The binder covered an exposed, glycine-rich strand of a DUF469 family protein from Gammaproteobacteria. An acidic helix bordered this strand on one side, and a patch of aromatic and aliphatic residues lay on the other. All structures and binding effects described here were predicted by computation, and none was measured.

Target sequence: MKILNTEQQAKPRTRRLRKKLRVGEFQELGFTISFRFDSLRHTLDQALDHWIEFVEFQGWGFGGGGGEDSDILSGYLVSFERGTLGEVDRERARQWLDNQPGFACIQCTELSDAWHGPWEE

Starting minibinder, 84 residues: QRLPGVKVTPKVEVSRRGGEKRVKISLEVESKKEIKRRLLVRSVPEKYATIEKASPLLNFFYRMFSDYITYEEAYEIVKYGLNQ

Predicted complex (target, then binder):
Amino acid sequence: MKILNTEQQAKPRTRRLRKKLRVGEFQELGFTISFRFDSLRHTLDQALDHWIEFVEFQGWGFGGGGGEDSDILSGYLVSFERGTLGEVDRERARQWLDNQPGFACIQCTELSDAWHGPWEE
Amino acid sequence: QRLPGVKVTPKVEVSRRGGEKRVKISLEVESKKEIKRRLLVRSVPEKYATIEKASPLLNFFYRMFSDYITYEEAYEIVKYGLNQ
């Protein structure tokens, strides 16, 4: 699918085309999240698996990861079950991370259009 | 099929838990000047495991590795992983 800028997204269209292009009422939002994990307690894979269990329980998807020598994981979250994420979901993710021993949220970006961007880093 | 002097080795891990398929996709990136490794995990429940539903995460995956792979390469890697 082509990435549409703001003006292109606002262009009048039929409902069918708005749904196909994920614009208007069919817009899907996501956000970037980054967090630190205690590398003395977890390997990268263990931290990621723990995080992914939470993500999947919410009905979300996560695309991201970390580097071999890093104790930071980052990536982009989207909803698979509801079609979009909202501000409540940003807060839920941050709270989960801050309540998990050995995890700490670093950044949770503003919501962005998951299909058309722009994507905050 | 991409940047000269860069070796990209995709890894795909598929697991099933409670009837749900989970796909982890990662890239190992090596270049002549240094070895860089990046672990990218993509988790998609089986009922959402179509390339169309995965496209927002595909876009992010490509952006993480766009210095090393083309969009078409990222698409094929994710598609291959989802079809495992």

The binder's third strand paired with target G64 and G66 through backbone hydrogen bonds. Its second strand formed salt bridges to the acidic helix, while its first helix lay against target Y76, F80 and W115. Each variant carried one or more binder swaps and was compared with its parent, the best design at that point.

## Variant 1: E20->W/L40->F

In short, E20->W/L40->F was predicted to bind far better. On the second strand, E20 had made no stable contact, whereas W20 lay against target E56, G59 and W60. On the third, F40 covered target G63 as well as the G64 that leucine had reached. Glycine leaves backbone exposed for flat rings to rest on, which may have favored both swaps, although their contributions were not separated. This variant became the parent.

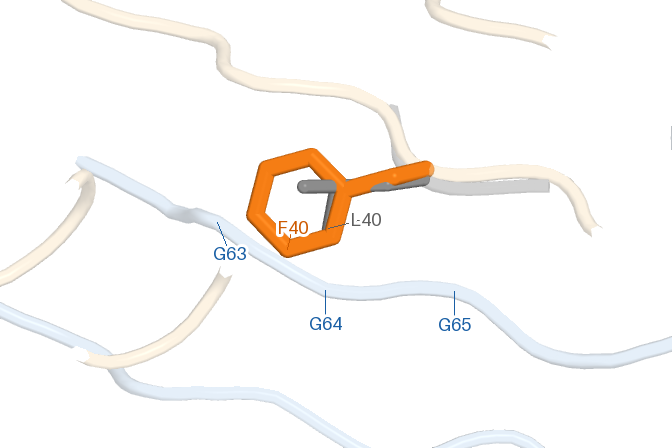
The L40->F swap, with the old side chain gray, the new one orange, and target G63, G64 and G65 blue. In every panel, a dashed line is a polar contact in that particular model; the text counts only contacts that most of the models share.

## Variant 2: R22->Y

R22->Y gave a binder modelled as far looser than the parent. Both side chains reached from the second strand to target I52, but tyrosine replaced the salt bridge to target E56 with a hydrogen bond. A neutral hydroxyl was probably a poor substitute for positive charge beside the acidic helix.

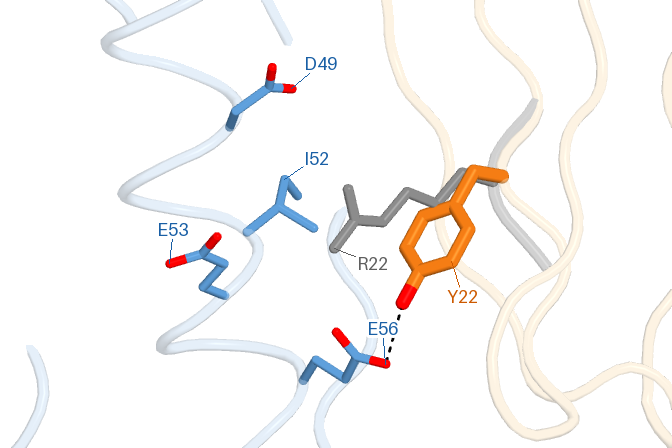
R22->Y beside target D49, I52, E53 and E56.

## Variant 3: R37->N

Relative to the parent, R37->N weakened the predicted association. On the third strand, R37 had formed salt bridges with target D45 and E68 and a backbone hydrogen bond with E68. Asparagine only grazed target G66 and G67, and was presumably too short and lacked the charge to engage those acids.

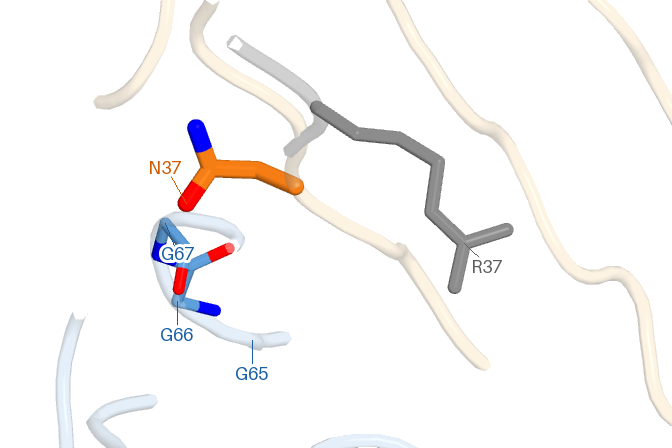
R37->N near target G65, G66 and G67, with the parent overlaid on the new pose.

## Variant 4: R22->L

The computed effect of R22->L on binding was negative. Leucine preserved the contact with target I52 but could not pair with target E56. As with tyrosine, the result suggested that packing at this position did not make up for lost charge.

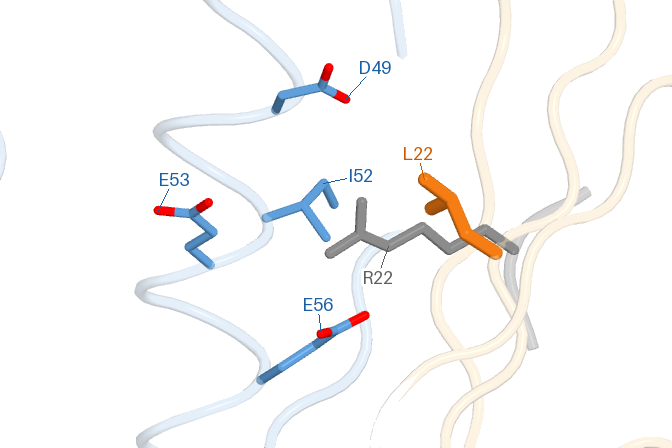
R22->L with target D49, I52, E53 and E56.

## Variant 5: L39->Q

In a word, the prediction for L39->Q was worse. L39, on the third strand, had nestled against target L44, D45 and L48. Glutamine retained the L44 contact and the backbone bond to target G66, and hydrogen-bonded to D45, but lost L48. The new polar bond apparently did not repay the lost hydrophobic packing.

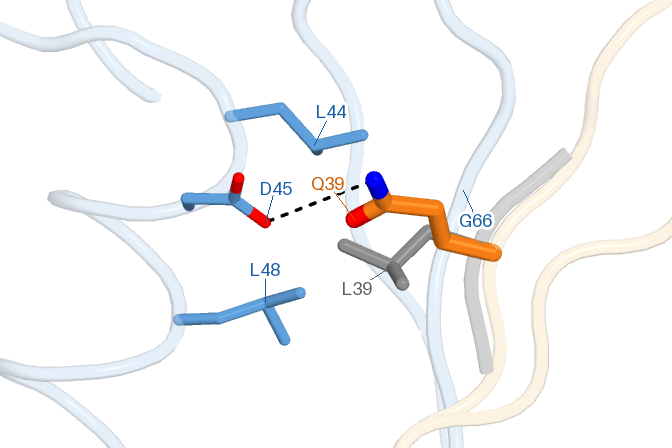
L39->Q among target L44, D45, L48 and G66.

## Variant 6: A54->L

A54->L left predicted binding on par with the parent. A54, in the first helix, had touched target M1, while leucine found no lasting partner. That contact therefore seemed to matter little, and alanine was retained.

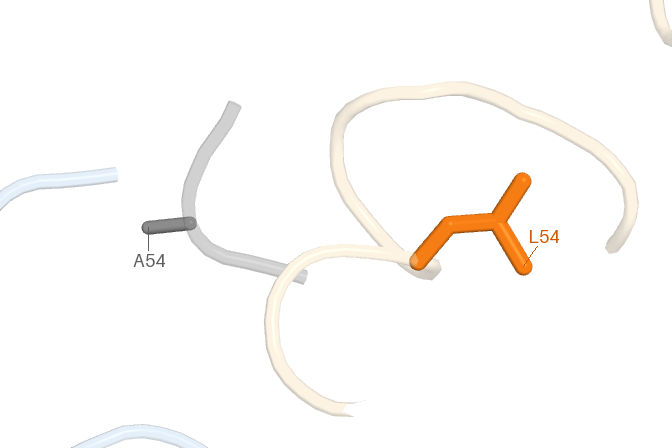
A54->L with the parent overlaid on the new pose and no target residue near enough to draw.

## Variant 7: R37->Q

Compared with the parent, R37->Q weakened the modelled association. Unlike asparagine, glutamine kept both the packing and the backbone bond with target E68, but the salt bridges to target D45 and E68 were again absent. This pointed to a role for the charge itself.

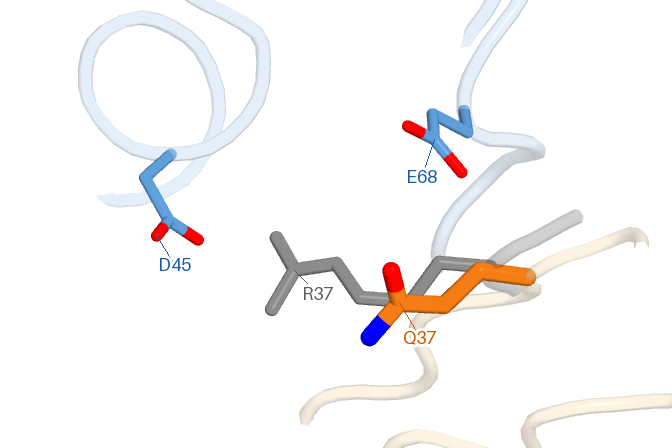
R37->Q beside target D45 and E68.

## Variant 8: F40->H

The predicted effect of F40->H was roughly neutral. Histidine lay over target G63 and G64 as phenylalanine had, suggesting that a more polar flat ring could also cover this stretch of backbone. The parent kept F40.

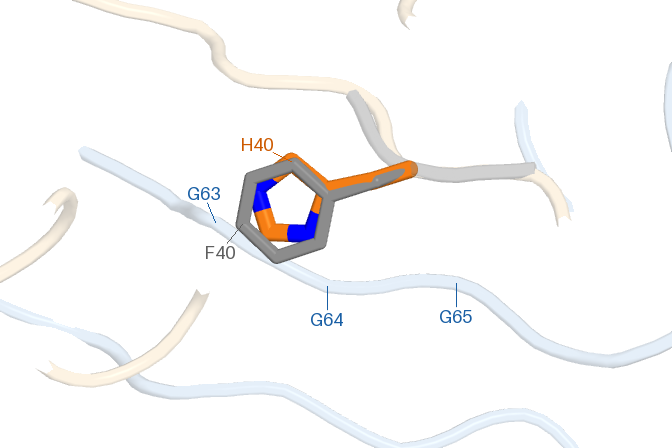
F40->H with target G63, G64 and G65.

## Variant 9: R38->F

Put simply, R38->F was predicted to bind better. This third-strand position gave up a salt bridge with target D69 and instead rested against target G66 and G67. Binder R22 gained a salt bridge to target D49, while binder R37 lost its bridges and binder K36 lost its link to D69. Covering more glycine backbone may have outweighed those losses. This variant became the parent.

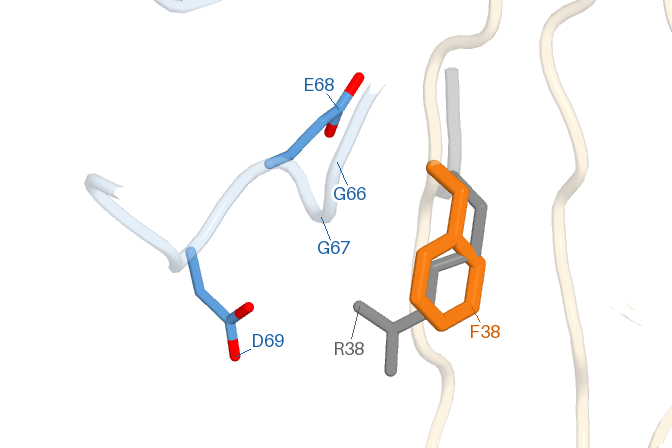
R38->F alongside target G66, G67, E68 and D69.

## Variant 10: M64->A

M64->A produced a binder expected to be looser than the parent. Methionine had extended from the first helix to target G65, whereas alanine made no persistent contact. Binder F60 also lost touch with target S74. The shorter side chain probably left this area underfilled.

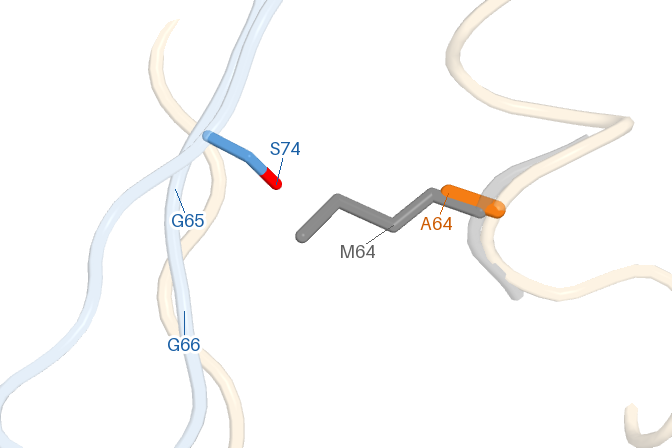
M64->A near target G65, G66 and S74.

## Variant 11: L57->F

Against the parent, L57->F weakened the computed association. L57, in the first helix, had sat among target F62, Y76, V78 and F80. Phenylalanine added target G61 and G63 but lost Y76. The contacts alone did not explain the decline, though the rigid ring may have fitted less well than leucine.

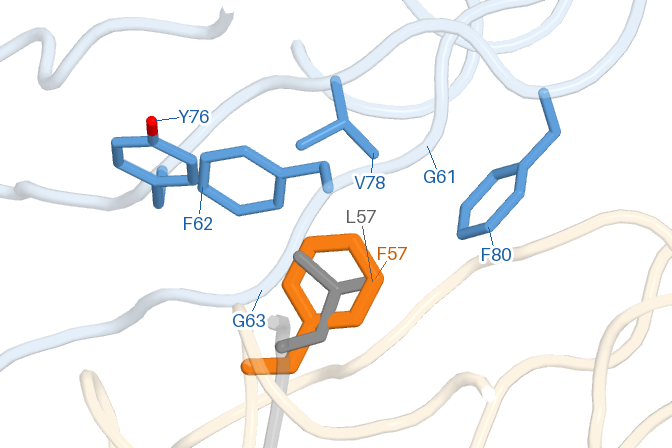
L57->F with target G61, F62, G63, Y76, V78 and F80.

## Variant 12: S55->I/L57->K

The predicted effect of S55->I/L57->K was strongly negative. In the first helix, I55 kept serine's contact with target W115 and added target M1. K57 touched target F62 and G63 but lost Y76, V78 and F80. Placing a charge in this hydrophobic patch was the likelier cause, although neither swap was tested alone.

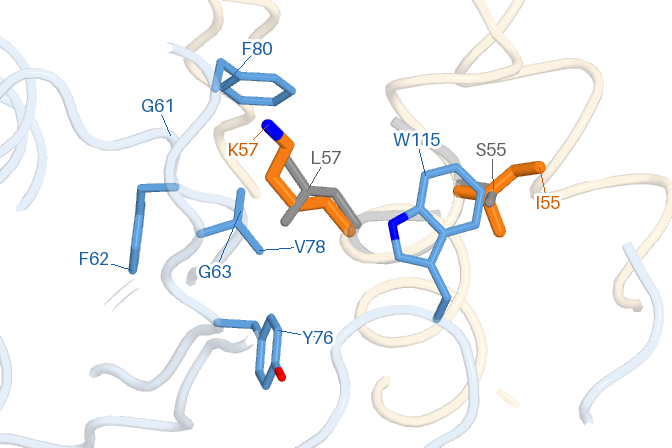
S55->I/L57->K with target residues including F62, Y76, V78, F80 and W115.

## Variant 13: Q1->G/W20->Y

In brief, the prediction for Q1->G/W20->Y was far worse. Neither glutamine nor glycine at the binder's N terminus engaged the target steadily. Y20 lost tryptophan's contacts with target E56, G59 and W60, and the binder adopted a different pose. The larger ring may have served as an anchor, but an effect of Q1->G could not be excluded.

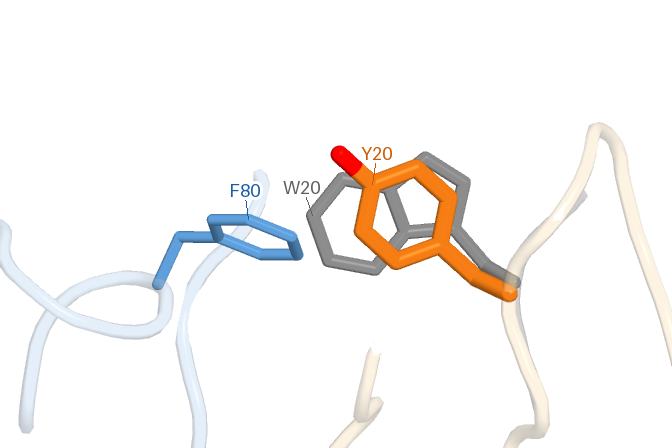
W20->Y with target F80, the parent being overlaid on the new pose.

## Variant 14: R37->A

The R37->A binder was modelled as looser than the parent. Alanine kept the packing and backbone bond with target E68, and R37 formed no salt bridges in this parent, so its direct contacts did not explain the result. Longer-range attraction to nearby target acids could account for arginine outperforming asparagine, glutamine and alanine alike.

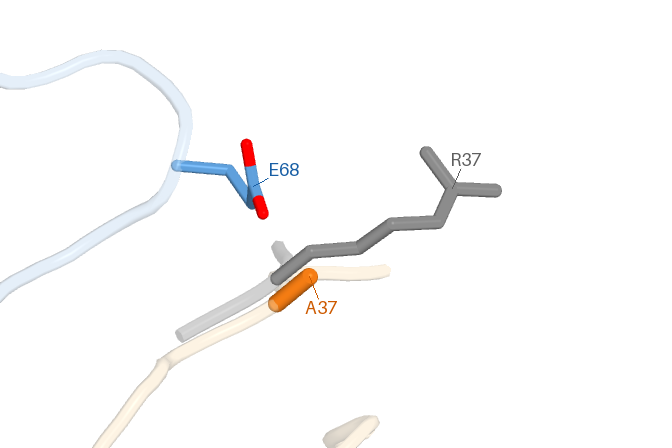
R37->A beside target E68.

## Variant 15: V44->W

Relative to the parent, V44->W greatly weakened the predicted association. Both side chains met target F80 from the end of the third strand, and binder R63 even gained a salt bridge to target E121. These contacts offered no explanation, though tryptophan may have been too bulky here.

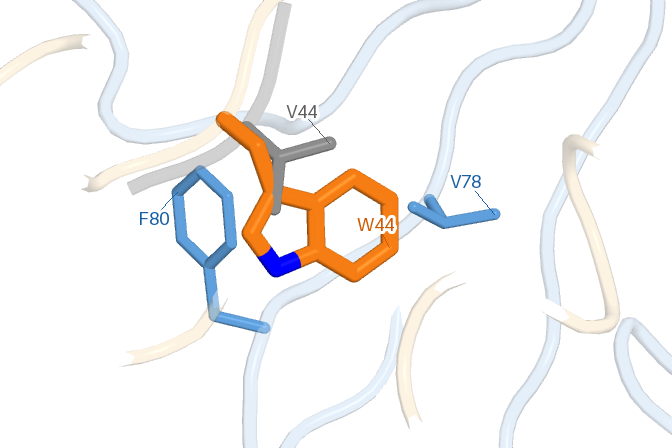
V44->W next to target V78 and F80.

## Variant 16: R42->V

The computed effect of R42->V on binding was positive. Arginine and valine each only brushed target F62 and G63, while binder L57 gained a contact with G63. The benefit may have been indirect, since beta-branched valine favors strand geometry and could have steadied the third strand. This variant became the parent.

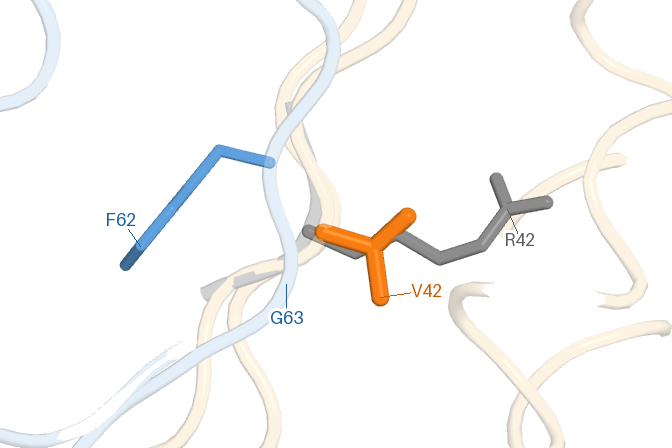
R42->V near target F62 and G63.

## Variant 17: F60->R

In a word, the prediction for F60->R was neutral. From the first helix, F60 had contacted target T32, S74, G75 and Y76. Arginine lost T32 but still lay along G75 and Y76 and hydrogen-bonded to S74, perhaps an even trade. The swap was not carried forward.

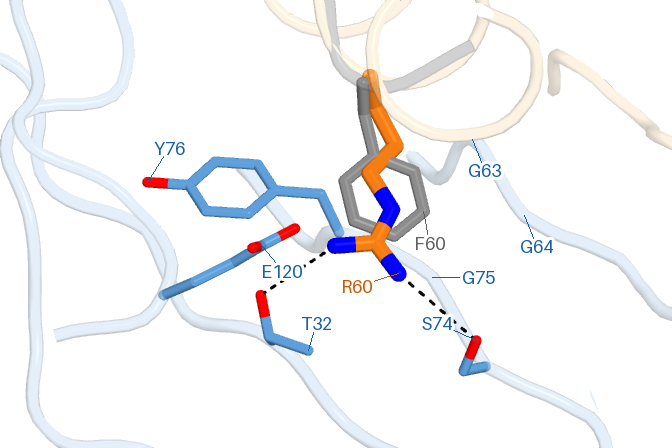
F60->R with target residues including T32, S74, G75 and Y76.

## Best design and target preferences

Variant 16 ranked best overall. It carried E20->W/R38->F/L40->F/R42->V and was predicted to bind far better than the start, with a confidently modelled interface.

Final sequence: QRLPGVKVTPKVEVSRRGGWKRVKISLEVESKKEIKRFLFVVSVPEKYATIEKASPLLNFFYRMFSDYITYEEAYEIVKYGLNQ

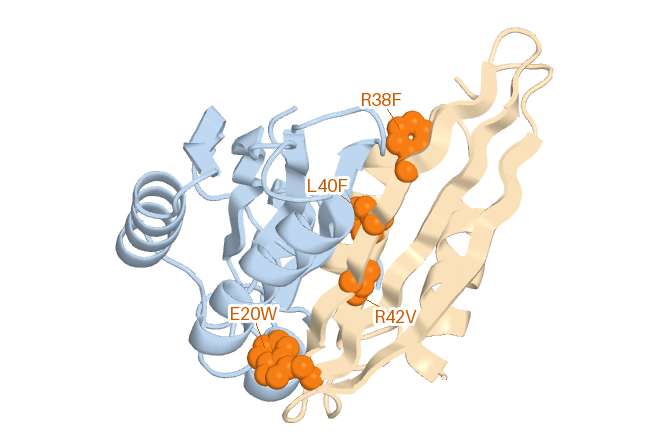
The final complex, with the target pale blue, the binder pale orange and side chains that differ from the start shown as orange spheres.

The predictions favored a binder strand paired with the target's glycine-rich strand, with flat rings over the exposed backbone: phenylalanine at binder position 38, and phenylalanine or histidine at 40. Along the same binder strand, they preferred hydrophobic leucine at 39 and compact valines at 42 and 44. Positive charge at binder positions 22 and 37 suited the target's acidic helix and loop. Tryptophan at binder position 20 also appeared useful, although it was only changed alongside other swaps.

In the binder's first helix, the predictions favored leucine at 57 against the hydrophobic patch and the reach of methionine at 64, while 54 tolerated leucine and 60 tolerated arginine. They argued against removing the charge at 22 or 37, making 39 polar, enlarging 44 or 57, shortening 64 and, less certainly, placing a charge at 57 or a smaller ring at 20.